The starting design is an 88-residue minibinder modelled against a PAAR domain-containing protein from Gammaproteobacteria.

Target sequence: MSIRRVIVIGDRTTHGGTVLQGSHSMTAGGKNIALQGDLVACPLCKGNFPITESSSKMSANGRGVALEGMKTACDAELIASQSLVKAEE

Starting design: DNHHIEIDPEGGMDDLLATGKDMKRLLKKEKNPKNKKKMKKLLKKIIKVVKQIIKLAKKGYKKNLKKIQRKGLIWFQLINRFYAIVKQ

Modelled complex:
């Protein structure tokens, strides 16, 4: 069992990227929680890349919630900015 | 069941308090009287739950973990309803 902080719009990546999208139905701190498939801007890889991993336990509209340490298509790792809301992998 | 989401007020106290400040700011900005009324009602419930969570955590986080978690899930549902009004 592993629980991790959820990712929200504006969160950074290990490539210096920024999460651009999130679910309108779930928030942490008033910011939309990001889901698998949501786009992340990446200055290192020069493009927008979808989040490729997610929680298997929590989803919105069939797309799982993104958690800290999960990766984008350009292999960047998501960094959570908030510590309050967490979910199981 | 409720094991999929966890609310951590001990590690996330700053985020919990910041959320409350943001909701008060948004309530002041809301112009639509129906929305403002719904937001006020939700915010009163949210403030009450936050105070309960903080009190339980101060009494002993590990001892009260199940109660804190139940109230955290209520908090999560209420804040999602509040922000859904804002996004309309």

The binder's N-terminal loop, from H4 to D8, runs alongside the target's C-terminal segment, making backbone hydrogen bonds to target E88, K86 and L84. On helix 1, D15 and L16 rest against target L84, and T19 against target G29. Helix 3 sets W75 and F76 on a hydrophobic patch formed by target I33, M58, L84 and V85, while its N80, Y83 and K87 meet the target loop from T27 to N32. All structures and binding outcomes here come from computation, with nothing measured in the lab.

Each step alters the incumbent, the best design so far. Residues belong to the binder unless marked as the target's.

## Step 1: H4→L

The short version for H4→L: much worse predicted binding. H4 lies against target K57 and hydrogen-bonds to target E88, in addition to pairing with its backbone. With leucine, the binder has no reliable placement. A purely hydrocarbon side chain probably suits this charged neighbourhood poorly.

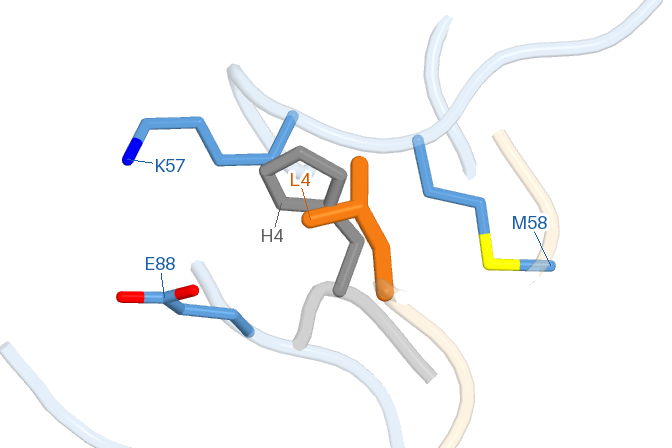
H4→L near target K57, M58 and E88, with the old side chain gray, the new one orange and target residues blue. Each close-up shows one of several predicted models, with close polar atoms joined by dashes; the discussion ignores those that don't recur across predictions.

## Step 2: H4→D

In the prediction, H4→D appears to compromise binding. Aspartate only grazes target K57, A87 and E88, and the hydrogen bonds made by H4 are gone. Although polar, it is shorter than histidine, and its negative charge may be repelled by target E88.

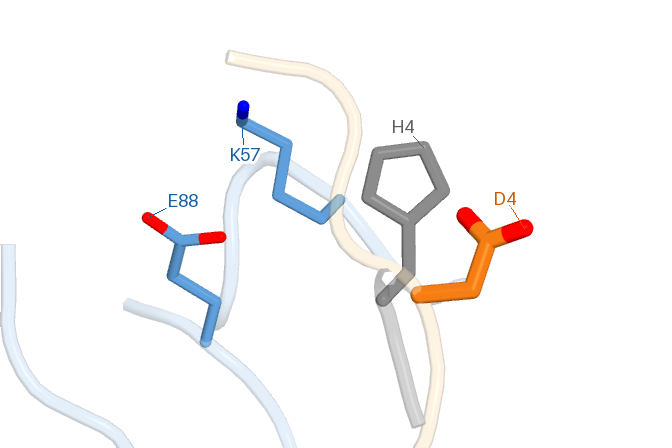
H4→D beside target K57 and E88.

## Step 3: L16→Q

Under L16→Q, computed binding to the target is far worse. L16 on helix 1 presses against target L84, and the glutamine variant cannot be positioned with confidence. The likely cost is a polar amide intruding on the greasy cluster that I7, L16 and W75 form around that target leucine.

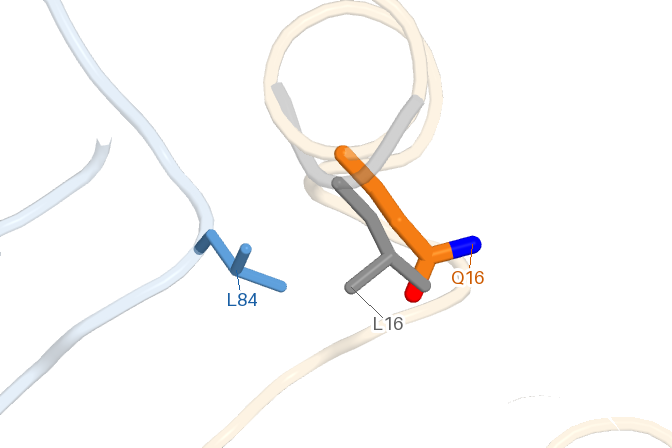
L16→Q beside target L84.

## Step 4: E6→V

The outcome of E6→V is a large predicted gain in binding. Valine keeps this loop position's contact with target I3 and its backbone hydrogen bond to target K86, and now also packs against that lysine. Elsewhere, T19 loses touch with target G29. Branched at its β-carbon, valine favors an extended backbone, which plausibly helps it lie against these two strand residues. The variant becomes the incumbent.

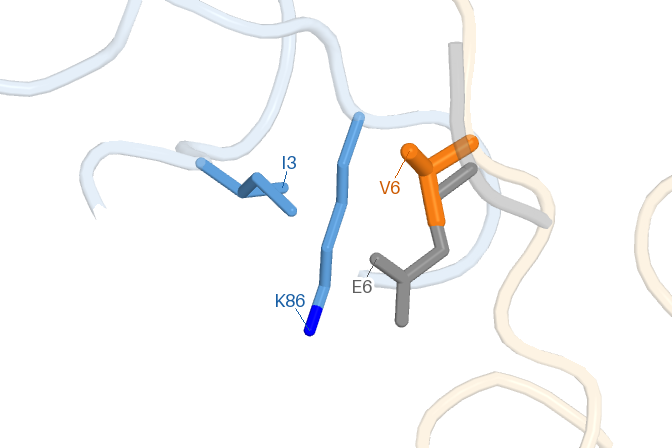
E6→V with target I3 and K86.

## Step 5: P9→F/G12→I

P9→F/G12→I on the modelled target: probable impairment, and a severe one. P9 and G12, early in helix 1, brush target L84, with G12 also skimming target S83. No dependable complex emerges once both are enlarged. Crowding is a reasonable guess, though neither change can be blamed separately.

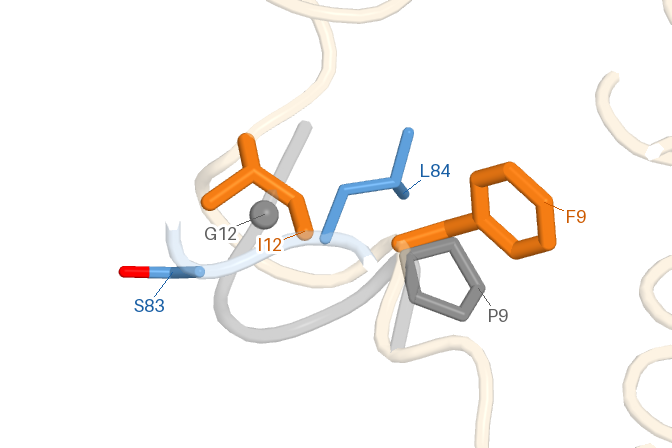
P9→F/G12→I near target S83 and L84.

## Step 6: L26→R/K87→Q

Predicted binding by the L26→R/K87→Q variant surpasses that of the incumbent. L26 on helix 1 has no stable target contact, whereas arginine just reaches target G30. On helix 3, glutamine preserves lysine's hydrogen bond to target N32 without the charge, and Y83 gains contact with target T27. The pair may seat the binder better on this target loop, and both changes carry forward.

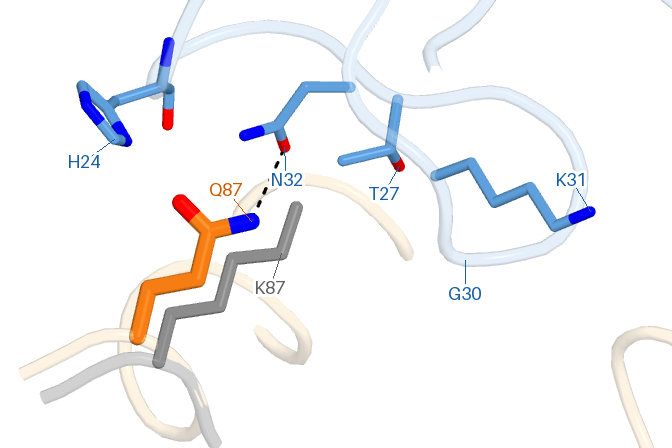
K87→Q among target H24, T27, G30, K31 and N32.

## Step 7: H4→Y/F76→R

The short version for H4→Y/F76→R: binding is expected to be much worse. In the incumbent, H4 meets target K57 and E88, while F76 on helix 3 nestles among target M26, I33 and V85. The variant finds no convincing pose. Burying arginine in that nonpolar patch should be costly, but position 4 has already proved sensitive, so tyrosine may contribute.

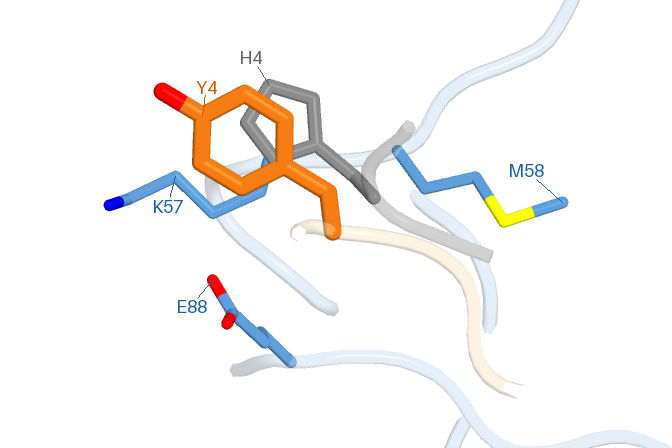
H4→Y near target K57, M58 and E88.

## Step 8: G11→D/F76→V

As computed, G11→D/F76→V appears to compromise binding severely. G11 on helix 1 hardly reaches target S83; aspartate packs there and forms salt bridges with target R5 and K86. Valine, however, keeps none of F76's hydrophobic contacts. H4 also loses its backbone bond to target E88, I7 its contact with target V85, and D15 its contact with target L84. The vacated patch seems the likelier cause, outweighing the new charge pairs.

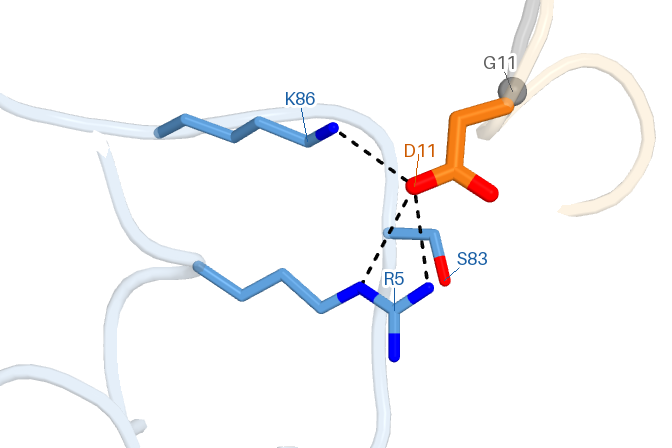
G11→D with target R5, S83 and K86.

## Step 9: D8→W/F76→W

Under D8→W/F76→W, predicted binding is far worse. D8 ties the loop down through a backbone hydrogen bond to target L84 and a salt bridge to target K86, and F76 fills the hydrophobic patch. With two tryptophans, the binder's placement becomes uncertain. One removes a complementary charge and the other may be too bulky for its site, but their effects cannot be separated.

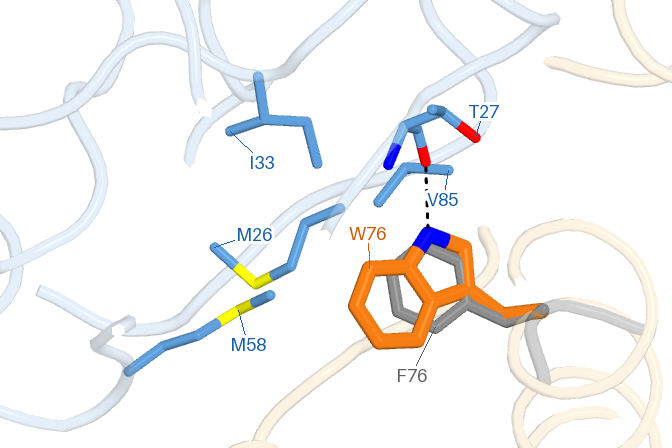
F76→W among target M26, T27, I33, M58 and V85.

## Step 10: Y83→H

The outcome of Y83→H is a loss of modelled binding. At this helix 3 position, histidine lies against target T27 and G30 just as tyrosine does. R26 gains a hydrogen bond to the backbone of target G30, while F76 loses contact with target M26. The smaller, more polar ring may cover the loop less well, although its own contacts do not explain the loss.

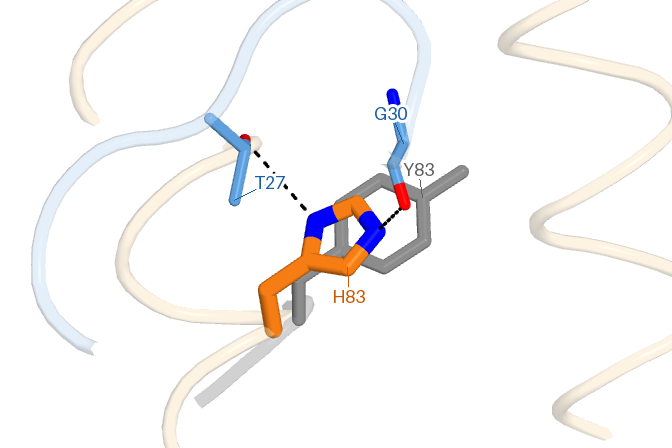
Y83→H against target T27 and G30.

## Step 11: G11→E

G11→E on the target: probable improvement in predicted binding. Where glycine merely skims target S83, glutamate extends from helix 1 to form salt bridges with target R5 and K86. These two strand residues present a positive patch, and matching its charge is the likely benefit. This single change joins the incumbent.

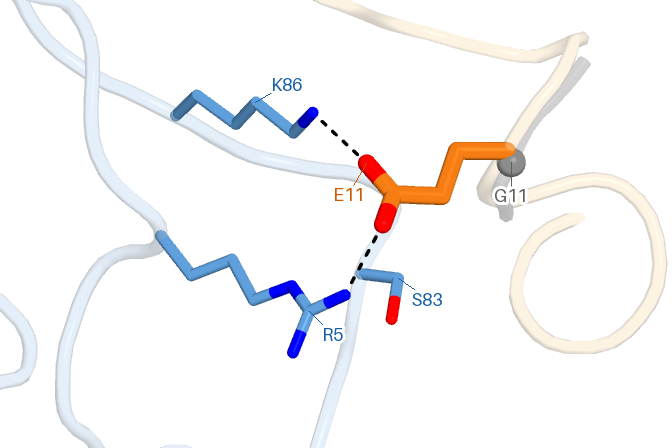
G11→E with target R5, S83 and K86.

## Step 12: N35→H/I47→D

Computed binding by the N35→H/I47→D variant resembles that of the incumbent. Both positions lie on helix 2, with no lasting target contact before or after. Replacing isoleucine with aspartate can destabilize a helix, a cost that an interface prediction may miss. Neither change is kept.

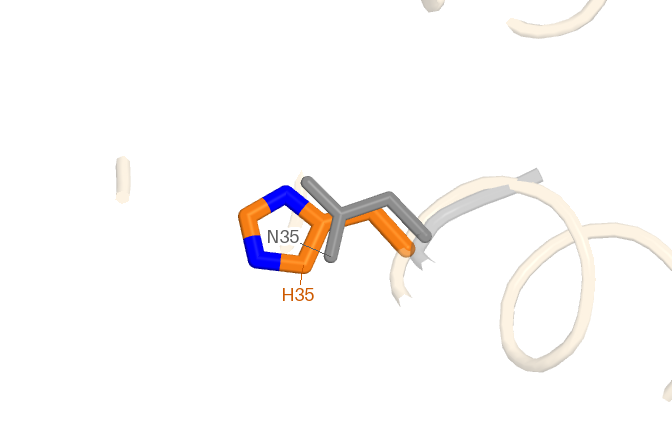
N35→H, with no target residue close enough to be drawn.

## Step 13: I5→V/I79→S

The short version for I5→V/I79→S: better predicted binding. In the loop, valine rests on target M58 as isoleucine does, and on helix 3 position 79 remains only marginally in touch with target T27. F76 picks up target M58, while H4 gives up its hydrogen bonds and packing with target E88. The smaller side chains may let F76 settle further into its patch, but the contacts offer no full explanation. Both changes carry forward.

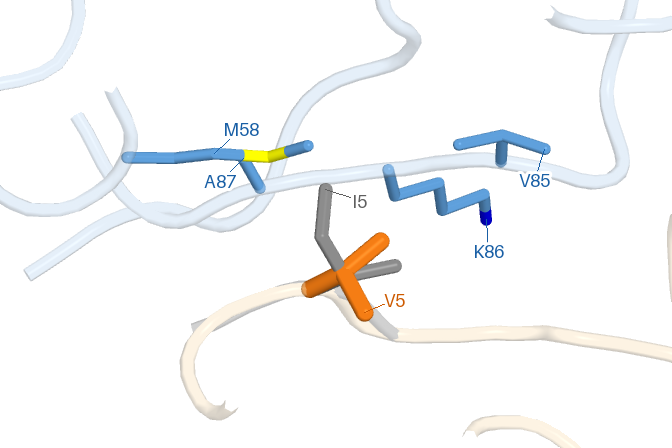
I5→V near target M58, V85, K86 and A87.

## Step 14: H4→Q/E11→D

By the calculation, H4→Q/E11→D appears to be neutral. Glutamine takes over histidine's contact with target K57. Aspartate retains the salt bridges to target R5 and K86 and the contact with target S83, adding some packing on the lysine. Each change conserves the character of its position, one polar and the other acidic, which may explain the tolerance. The incumbent stays.

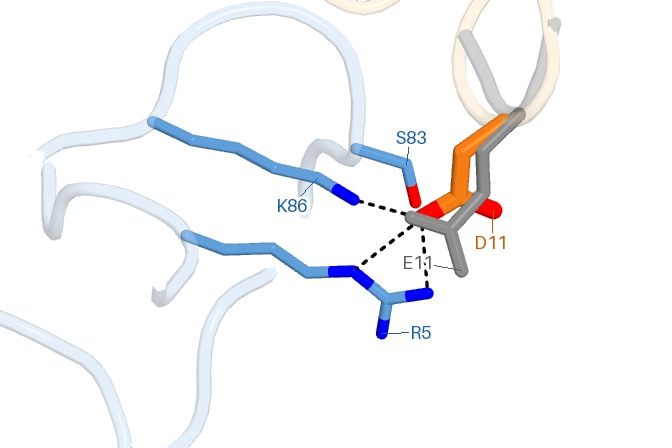
E11→D with target R5, S83 and K86.

## Step 15: V6→I/Q87→I

Under V6→I/Q87→I, expected binding is far worse. V6 fits against target I3 and K86, and Q87 hydrogen-bonds to target N32; the variant yields no trustworthy arrangement. Isoleucine's side chain cannot make that hydrogen bond at position 87, and its extra carbon might crowd position 6. Either change, or both, could be responsible.

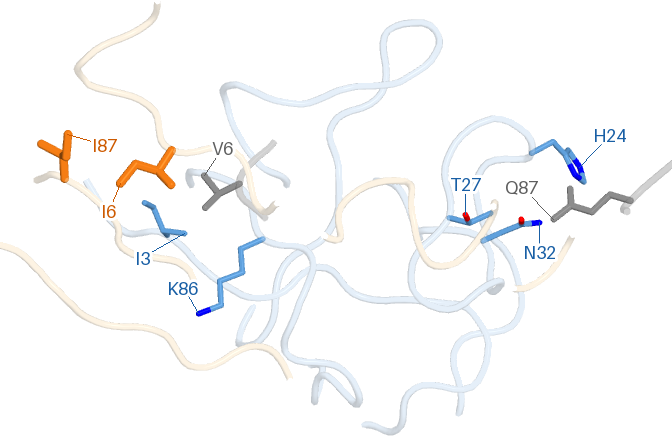
V6→I/Q87→I laid onto the earlier design's pose, with target I3, H24, T27, N32 and K86.

## Step 16: E11→D/G12→F

The outcome of E11→D/G12→F is a large loss of predicted binding. Phenylalanine presses on target S83, which glycine only brushes, and position 11 loses its steady contacts, including both salt bridges. D8 stops packing on target K86, and D15 on target Q82. Since aspartate is tolerated in step 14, the ring at position 12 is the likelier cause, perhaps by levering helix 1 away.

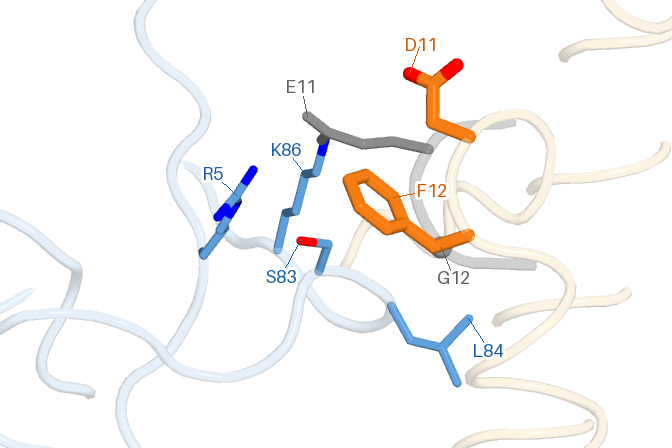
E11→D/G12→F near target R5, S83, L84 and K86.

## Step 17: D8→V/G12→V

D8→V/G12→V on the target: probable heavy impairment of computed binding. V8 makes only glancing contact with target L84, losing the backbone bond there and the salt bridge to target K86. V12 lodges against target S83 and L84. W75 gains target V85 and N80 gains target S25, but V6 no longer packs on target K86, nor I7 on target L84 and V85. The binder's loop seems to loosen, through lost charge, added bulk or both.

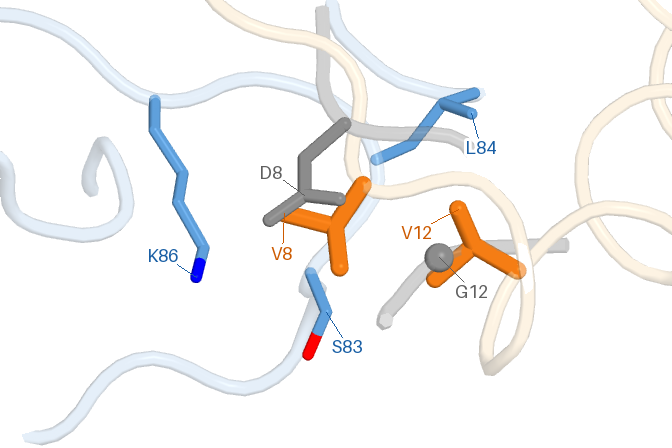
D8→V/G12→V near target S83, L84 and K86.

## The resulting design

The best design in the series is the incumbent from step 13. It carries I5→V/E6→V/G11→E/L26→R/I79→S/K87→Q, has a confidently modelled interface, and is predicted to bind far better than the start.

Final sequence: DNHHVVIDPEEGMDDLLATGKDMKRRLKKEKNPKNKKKMKKLLKKIIKVVKQIIKLAKKGYKKNLKKIQRKGLIWFQLSNRFYAIVQQ

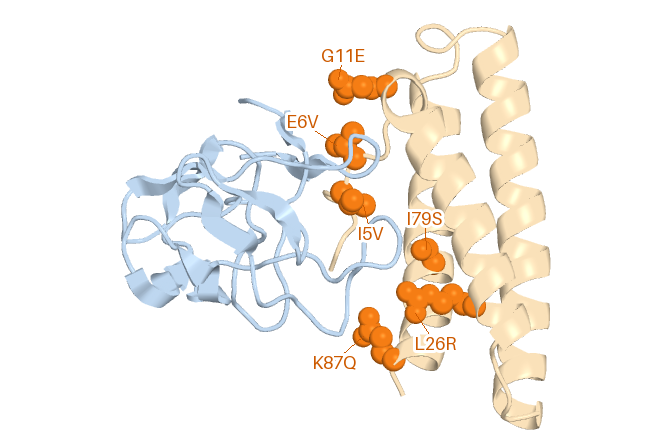
The whole final complex, with the target pale blue, the binder pale orange and side chains that differ from the start as orange spheres.

## What this target wants

The predictions favor an extended binder loop paired with the backbone of target L84 and K86. It works best with valine at position 6, flanked by aliphatic residues at 5 and 7. Position 4 accepts histidine or, in the later background, glutamine, while leucine and aspartate fare poorly. An acid at position 11 complements target R5 and K86, and D8 adds a salt bridge to the same lysine.

On the helices, the favored designs keep L16 and W75 against target L84, and F76 among target M26, I33, M58 and V85. Along the target loop from T27 to N32, they prefer tyrosine to histidine at 83 and retain hydrogen-bonding side chains at 80 and 87.

The predictions argue against a polar replacement for L16. They also disfavor enlarging G12, replacing D8 or F76, and combining isoleucines at 6 and 87, though each of these warnings rests on paired changes.